# Designing a minibinder against phosphoglycerate mutase

Target, phosphoglycerate mutase from leotiomyceta: MSDLHATTPRVFLARHGETEWTRTGQYTGTTDIPLTEFGRTQVSGSARVLVGKGKLVDPDNLITVFVSPRKRAQDTFGLLFNAKNDDHGVLAPDKLVVTEDIAEWDYGEYEGMLVADIKRGRRERGLDQDRDFYIWRDGCEGGESAQQVTERLDLMIGRIKDIQRPYMDGRGRGDIVLVAHGLILRAFVKRWLGYPLDMKFEMMLSPGGIGVVSYKDHNVDEPALFIGLSLPA

Starting minibinder: MKKKKKLLVRLQLNKEAYGKTMEELRKKVKEFVEEVKKRDPSAEVEVKEDGDNVIVYIYVDGAEGYNKIFPAFESLYEKLK

In silico complex, binder last:
């Protein structure tokens, strides 16, 4: 089945490209770290292969592109939808929506830390004596709990489903893009599928990569996971 | 009571995105499907081609079935580099 003949709407999950804190492993939530030059190259490479008329992400098929307010996400949006295409491939400006609902997990006191330092600090305070820190269960001190992330993603998913409901017969151009972050997009997939955030669910979504979720049986209440378009490099 | 619903995991591979011929892609997909069925014999798998794409539909028993077959995806993508 070619992308031009997709029978149900899709939600594309675009993770921003590499930042310096991606390279170091530092938790990056609210801090506005820019893309590295390599990060920009990652995203531009993805765009050349995956975005454009007749490609996986065709701007003419998009109802809305939601973008996290972080600069790294907005820069990724610009690189993905840069107007080097013909007139058919240009994303209409009114399709862009910036929303905090897909901002990265607010890491609170863990912002800018490495996981090893987070774990050590928690143990020094008497936490995690019989098991390791697990963000999906424990959330972030001074930031968001797993419940808070679940609640905002469920609202976002409800919004997306309402937008896509009229397109379940496959006759319209009902695709949506989210441009966001590694942890929040992984959380989004779990919630899309109806799983609690602390359920084990392995995912491949590298910096600058694009994931896909959708539906089965033309039914907005039957979620599906589409894997296969991690970036070639 | 409703019957247990299967999770659809759809895979789409474009030959140009991976720099492969359709023959190379078909071979890798065949190996992938064999690995999926080895890891989860109850998985239902359908393979289709559409132009330069190979499309694989996999139905598994929720997150448990998905997690059983996840290493097959990692192996496939490593081989497609």
């Amino acid at each position: 089945m070619s992308d031009l003949h997709a029978t149900t709407p899709r939600v594309f999950l675009a993770r921003h490209g590499e930042t310096e804190w991606t390279r170091t492993g530092q938790y990056t939530g609210t801090t506005d770290i820019p893309l590295t030059e390599f990060g920009r190259t990652q995203v531009s490479g993805s765009a050349r292969v995956l975005v454009g008329k007749g490609k996986l992400v065709d701007p003419d098929n998009l109802i809305t592109v939601f973008v996290s307010p972080r600069k790294r996400a907005q820069d990724t949006f610009g690189l993905l939808f840069n107007a080097k295409n013909d007139d058919h491939g240009v994303l209409a400006p009114d399709k862009l929506v910036v929303t905090e609902d897909i901002a990265e997990w607010d890491y609170g006191e863990y912002e800018g830390m490495l996981v090893a330092d987070i774990k050590r600090g928690r143990r020094e305070r008497g936490l995690d004596q019989d098991r390791d820190f697990y963000i999906w269960r424990d959330g972030c001190e001074g930031g968001e709990s797993a419940q808070q992330v679940t609640e905002r993603l469920d609202l976002m998913i409800g919004r997306i489903k309402d937008i896509q409901r009229p397109y379940m017969d496959g006759r319209g151009r009902g695709d949506i893009v989210l441009v966001a972050h590694g942890l929040i997009l992984r959380a989004f997939v779990k919630r899309w599928l109806g799983y609690p955030l602390d359920m084990k669910f392995e995912m491949m979504l590298s910096p600058g990569g694009i994931g896909v979720v959708s539906y089965k049986d033309h039914n907005v209440d039957e979620p599906a996971l589409f894997i296969g378009l991690s970036l070639p490099a | 009571m409703k019957k247990k619903k299967k999770l659809l995991v759809r895979l789409q591979l474009n030959k140009e995105a991976y720099g492969k011929t359709m023959e190379e892609l078909r071979k890798k997909v065949k190996e992938f499907v064999e690995e999926v069925k080895k890891r989860d014999p109850s998985a239902e798998v359908e393979v289709k081609e559409d132009g330069d794409n190979v499309i694989v539909y996999i139905y598994v028993d929720g997150a448990e079935g998905y997690n059983k077959i996840f290493p097959a995806f990692e192996s496939l993508y490593e081989k497609l580099k």

Every structure and binding outcome here comes from computation, not experiment.

## Binder helix 2 and strand 1

Design 1 makes Y18F/F73N in the starting sequence, our first template. Binder Tyr18, in a loop, grazes target Leu229, while Phe73 on helix 2 rests against target Ile227. The predicted binding advantage lies with the template, by a wide margin. The variant has no reliable docked structure. Polar asparagine is plausibly a poor partner for isoleucine, but either mutation could be responsible.

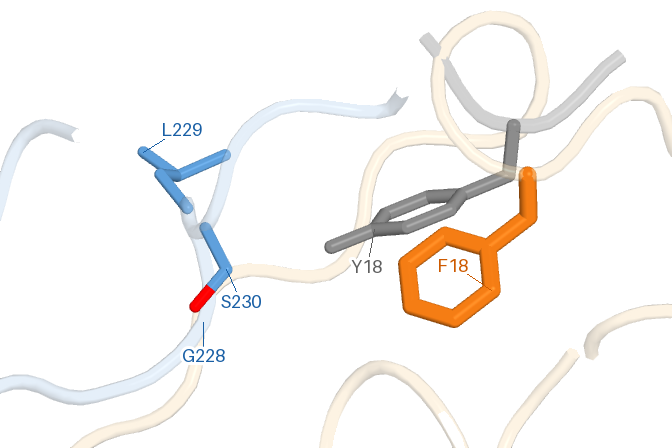
Y18F, overlaid on the template's pose near target Gly228, Leu229 and Ser230, with the old side chain gray, the new one orange and target residues blue. In every panel, a dashed line is a polar contact in that particular model; the text follows the consensus of the predictions, so the two can differ.

Design 2 is R10A/E74D. Arg10 on binder strand 1 lies against target Phe226 and forms backbone hydrogen bonds with target Leu225 and Ile227. Binder Glu74, on helix 2, touches target Met204. Swapping in this pair is expected to leave a much weaker binder, and no convincing pose emerges. Both mutations shorten side chains, perhaps removing carbon that covered hydrophobic target residues.

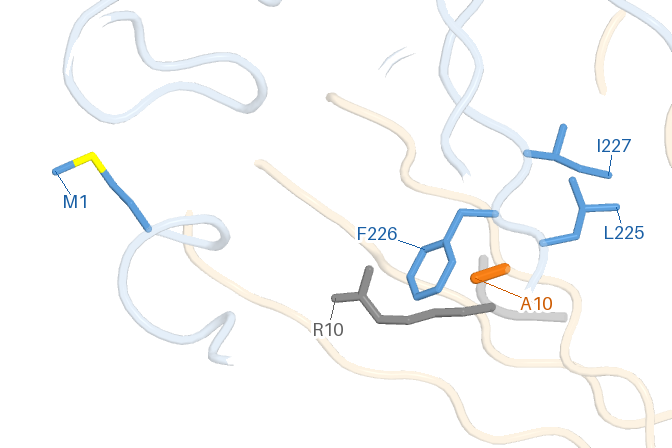
R10A beside target Met1, Leu225, Phe226 and Ile227.

Design 3 carries D50F/F70Y. Asp50 on binder strand 2 touches target Met1 and hydrogen-bonds to the backbone of Met1 and Ser2. Binder Phe70, on helix 2, covers target Glu202, Met203 and Met204. Incorporating both is predicted to reduce affinity sharply, with no dependable placement on the target. Phenylalanine cannot make aspartate's hydrogen bonds, and tyrosine adds a hydroxyl to accommodate, so either might contribute.

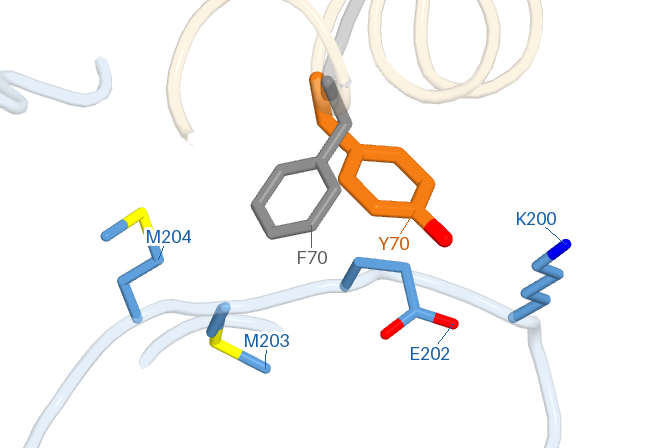
F70Y, overlaid on the template's pose, with target Lys200, Glu202, Met203 and Met204.

Design 4 changes only Q12P, on strand 1, where binder Gln12 hydrogen-bonds to target Asp3. The computed verdict is a probable large loss in affinity. Pro12 sits against target Phe226 instead. The missing hydrogen bond may explain this, as may proline's constrained backbone, which often suits strands poorly.

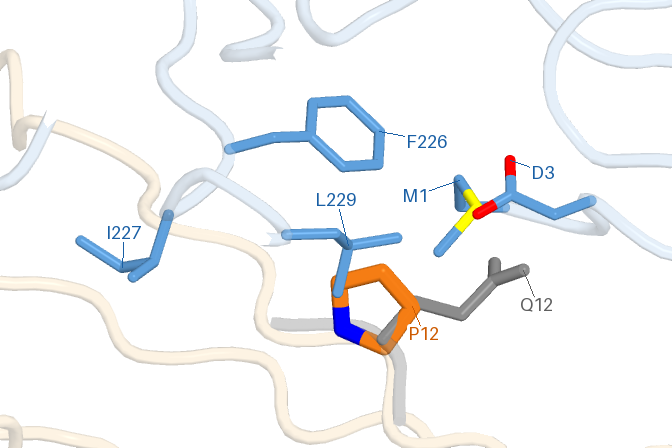
Q12P among target Met1, Asp3, Phe226, Ile227 and Leu229.

## Around target Phe201 and Ile227

Design 5 is Y66H. Tyr66 on binder helix 2 contacts target Phe201, Glu202 and Leu225, and hydrogen-bonds to the Glu202 backbone. After this mutation, the binder is predicted to bind tighter. His66 preserves the hydrogen bond and the Phe201 contact, and here also reaches target Ile227. The smaller ring may fit more comfortably while doing the same polar job. This design becomes the template.

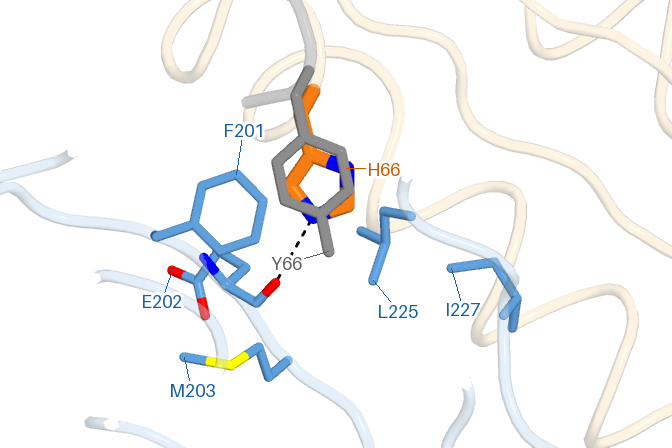
Y66H with target Phe201, Glu202, Met203, Leu225 and Ile227.

Design 6 introduces L11V/G62P. Binder Leu11, on strand 1, brushes target Ile227, and Gly62, in the loop before helix 2, brushes target Tyr195. Predicted affinity goes down steeply, and the variant cannot be docked with confidence. Such light contacts explain little. Proline may distort a loop that needs glycine's flexibility, though valine could also matter.

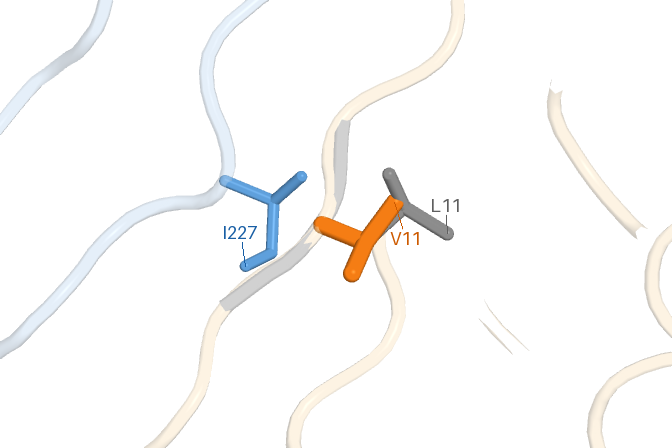
L11V, overlaid on the template's pose, next to target Ile227.

Design 7 combines A17I/F73L. Binder Ala17, in a loop, only just reaches target Val49, while Phe73 leans on target Ile227. Against the template, the predicted advantage goes to the variant. Ile17 now sits firmly against Val49, and Leu73 maintains the Ile227 contact. Added hydrophobic packing is a reasonable explanation, although neither mutation is tried alone. Both join His66 in the template.

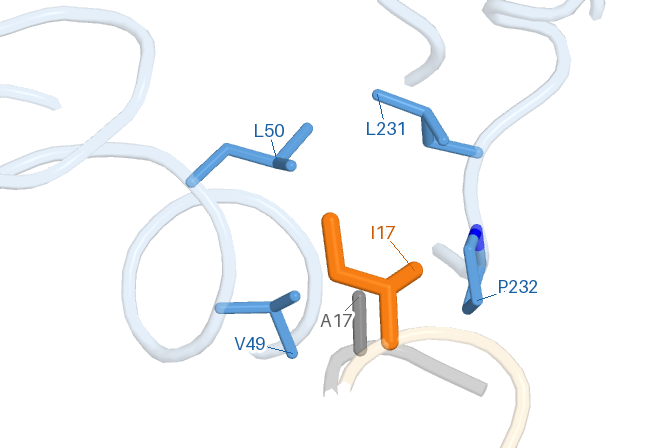
A17I near target Val49, Leu50, Leu231 and Pro232.

Design 8 is L7F/I55E. Leu7 on binder strand 1 nestles against target Leu193 and Phe201. Binder Ile55, on strand 3, has no lasting target contact in this template. These swaps should leave a far weaker binder, according to the prediction. Phe7 retains both neighbors and adds target Leu225, Glu55 makes no consistent contact, and binder Ile17 loses target Val49. The bulkier ring might shift the binder, or the new charge might unsettle its sheet.

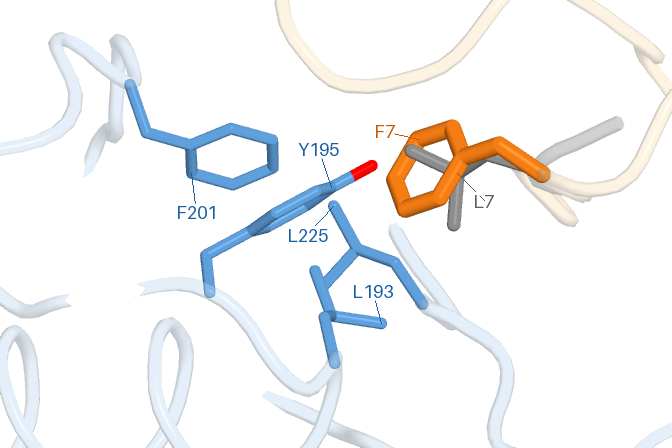
L7F with target Leu193, Tyr195, Phe201 and Leu225.

## Binder strand 3, helix 2 and nearby loops

Design 9 pairs I55F/F70A. Binder Ile55 has no regular target partner, whereas Phe70 spans target Glu202, Met203 and Met204. Incorporating the pair is expected to cut affinity heavily. Phe55 finds no steady partner either, and Ala70 merely skims Glu202. Uncovering the methionines is the likeliest cost, though an effect from position 55 cannot be excluded.

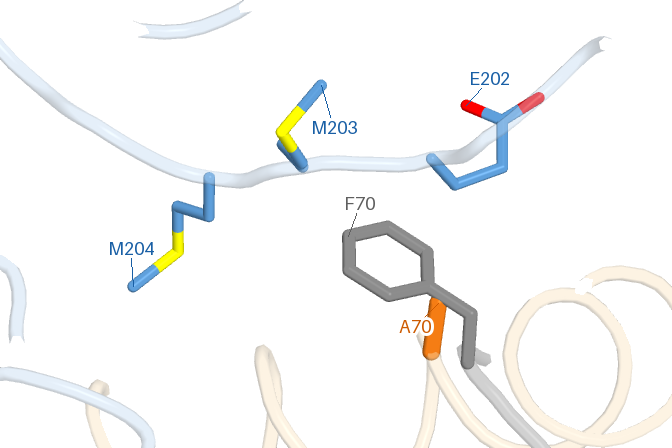
F70A facing target Glu202, Met203 and Met204.

Design 10 makes Y57M, at a binder strand 3 position with no persistent target contact. The prediction points to a substantial loss in affinity. Met57 does not engage the target either, but contacts change elsewhere. Binder Tyr77 gains a hydrogen bond to the target Gly228 backbone, Lys6 loses its backbone hydrogen bond to target Lys216, and Leu7 leaves target Leu193 and Phe201. Tyr57 may therefore support the fold that positions strand 1.

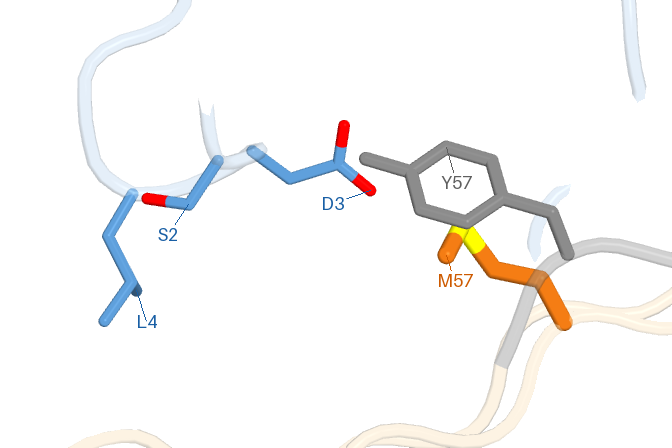
Y57M near target Ser2, Asp3 and Leu4.

Design 11 is H66Y/F70Y. Binder His66 touches target Phe201 and hydrogen-bonds to the Glu202 backbone, one helical turn from Phe70 and its methionine patch. Afterward, the binder is predicted to bind much more loosely, and no trustworthy complex forms. Restoring Tyr66 undoes an earlier gain, but the starting design docks with that residue, so Tyr70 or the combination probably adds to the damage.

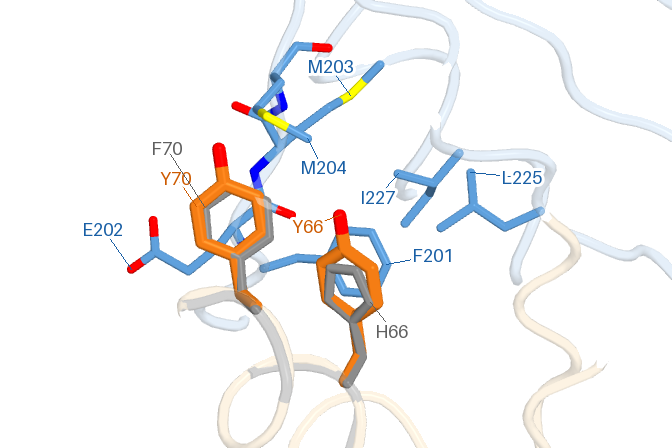
H66Y/F70Y, overlaid on the template's pose, with target Phe201, Glu202, Met203, Met204, Leu225 and Ile227.

Design 12 carries A63I/H66I. Ala63 on binder helix 2 tucks against target Tyr195, Met199 and Phe201, and its backbone hydrogen-bonds to Tyr195. Binder His66 contacts target Phe201 and bonds to the Glu202 backbone. Computed affinity falls a long way, and the binder's placement becomes uncertain. Isoleucine may be too bulky at 63, and at 66 it cannot offer a side-chain hydrogen bond.

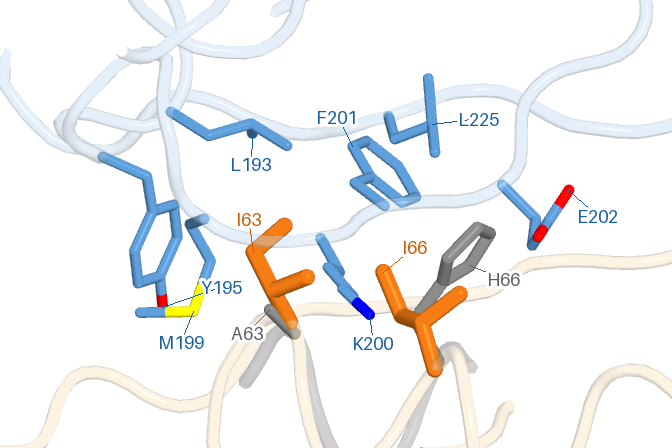
A63I/H66I among target Leu193, Tyr195, Met199, Lys200, Phe201, Glu202 and Leu225.

Design 13 is G62S/F70Y. Binder Gly62 lightly touches target Tyr195, and Phe70 lies across target Glu202, Met203 and Met204. The template holds the predicted advantage. Ser62 still only grazes Tyr195, while Tyr70 keeps the old contacts and adds hydrogen bonds to the Met203 and Met204 backbone. Tyrosine can evidently fit, but those bonds may not repay the cost of taking its hydroxyl out of water. Alternatively, serine may strain the loop.

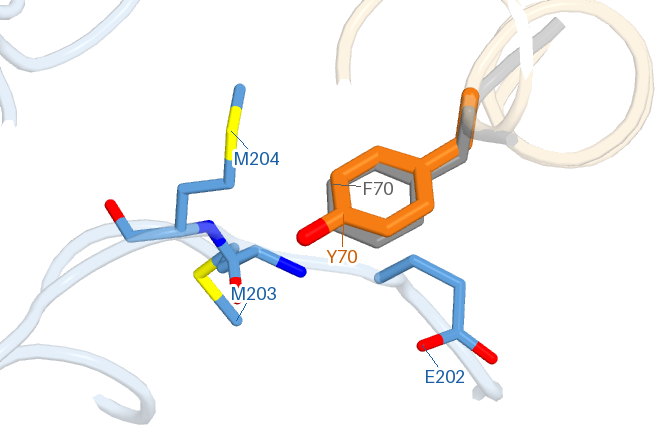
F70Y against target Glu202, Met203 and Met204.

Design 14 tries K6Y/G62W in binder loops. The Lys6 backbone hydrogen-bonds to target Lys216, and Gly62 sits at the fringe of target Tyr195. The swaps are predicted to leave a much weaker binder, without a credible pose. Tyrosine could in principle keep a backbone bond, so suspicion leans toward tryptophan replacing glycine. Every Gly62 substitution so far has accompanied a predicted loss, though always alongside another mutation.

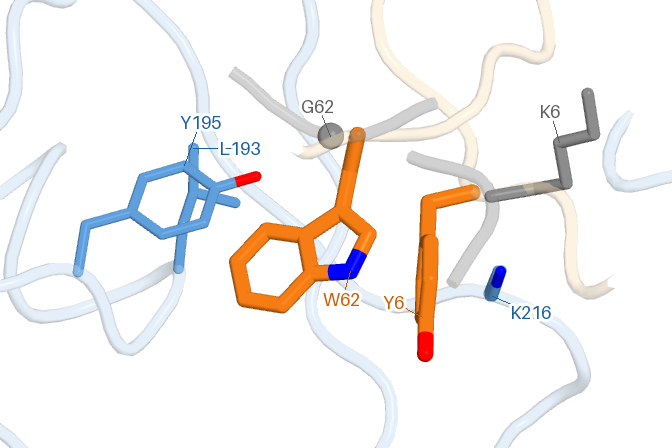
K6Y/G62W, overlaid on the template's pose, near target Leu193, Tyr195 and Lys216.

Design 15 is Y57K/L73N. Binder Tyr57 has no stable target contact, and Leu73 meets target Ile227. Incorporating them is expected to reduce affinity greatly, and docking again gives no clear answer. Both echo earlier results: Tyr57 may be needed for the fold, and asparagine at 73, as in design 1, sets a polar group against a hydrophobic neighbor.

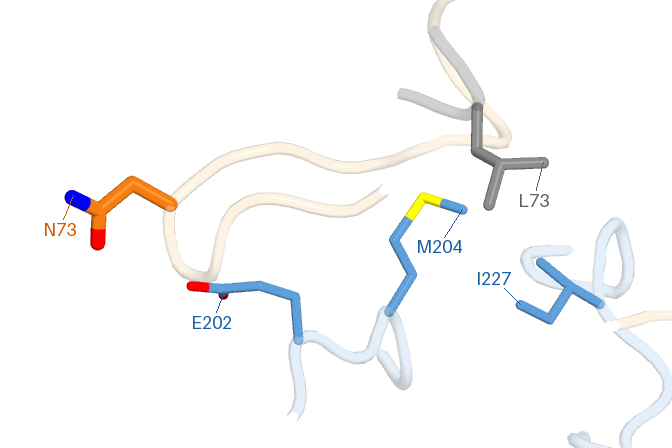
L73N, overlaid on the template's pose, with target Glu202, Met204 and Ile227.

## Binder strand 1 and the helices

Design 16 makes Q12P/K28L. In the current template, binder Gln12 only grazes target Ile227, and Lys28 on helix 1 has no consistent target partner. The computed reading is a probable gain in affinity. Pro12 rests against target Asp3, Leu28 makes no lasting contact, and binder Ile17 additionally reaches target Leu50.

Why does this differ from design 4? Gln12 here has no Asp3 hydrogen bond to lose, which may make proline affordable, and Leu28 could help through the binder's fold. Their contributions cannot be separated, and both enter the template.

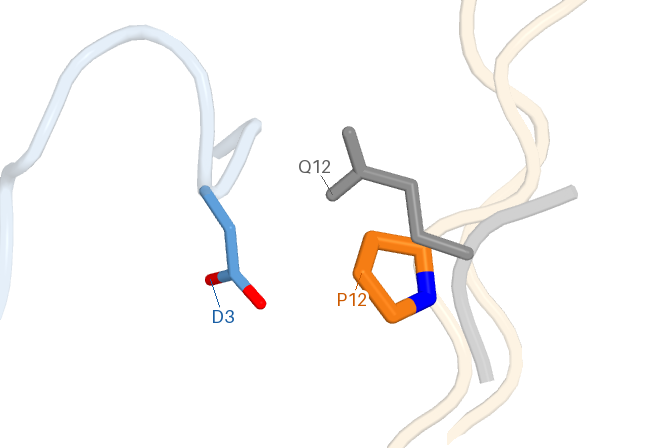
Q12P beside target Asp3.

Design 17 is L7M/P12E. Binder Leu7 lies against target Leu193 and Phe201, and Pro12 against target Asp3. After these mutations, the binder is predicted to bind more loosely. Met7 keeps both neighbors, but Glu12 holds no regular target contact. Glutamate may be repelled by Asp3, and flexible methionine may pay more than leucine to settle into place.

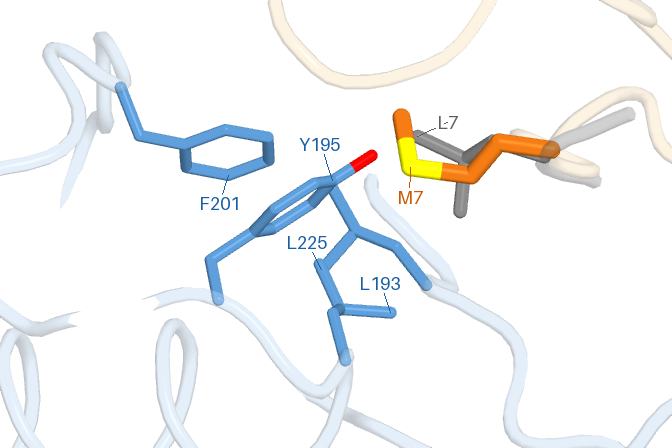
L7M with target Leu193, Tyr195, Phe201 and Leu225.

Design 18 changes only F70I, replacing the binder ring that covers target Glu202, Met203 and Met204. Predicted affinity drops markedly. Ile70 keeps Glu202 but loses both methionines. This isolated mutation suggests that hydrophobicity is not enough here, and that the patch needs the reach and flat face of a ring.

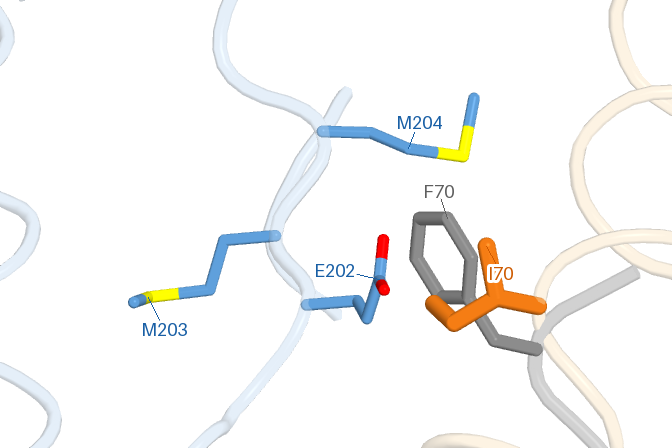
F70I facing target Glu202, Met203 and Met204.

## What this target wants

The best design is design 16, which carries Q12P/A17I/K28L/Y66H/F73L. It has a confidently modelled interface and is predicted to bind far better than the start.

Its sequence: MKKKKKLLVRLPLNKEIYGKTMEELRKLVKEFVEEVKKRDPSAEVEVKEDGDNVIVYIYVDGAEGHNKIFPALESLYEKLK

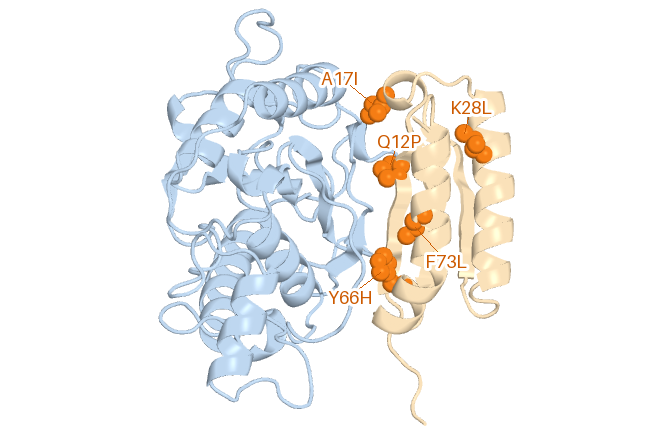
The whole final complex, with the target pale blue, the binder pale orange and side chains that differ from the start as orange spheres.

The predictions favor an interface carried by binder strand 1 and helix 2. On the strand, the backbones of Leu8 and Arg10 pair with target Leu225. Leucine at 7 suits target Leu193 and Phe201, while Val9 and Leu11 meet target Ile227. Salt bridges flank this hydrophobic stretch, from binder Lys5 to target Glu222 and from binder Arg10 to target Asp3.

On the helix, the predictions favor small Ala63 beside target Tyr195, and histidine over tyrosine at 66, bonding to the target Glu202 backbone. They favor phenylalanine at 70 over the target's methionines, and a hydrophobic residue such as leucine at 73 against target Ile227. Binder Glu74 and Tyr77 add cover for target Met204. Outside these elements, binder Ile17 suits target Val49 and Leu50, and the merit of Pro12 depends on its context.

The clearest things to avoid are shrinking binder Phe70 and disturbing Tyr57, even though the latter has no steady target partner. Paired mutations argue more tentatively against tyrosine at 70, asparagine at 73, bulk at 63, glutamate at 12 and replacing Gly62.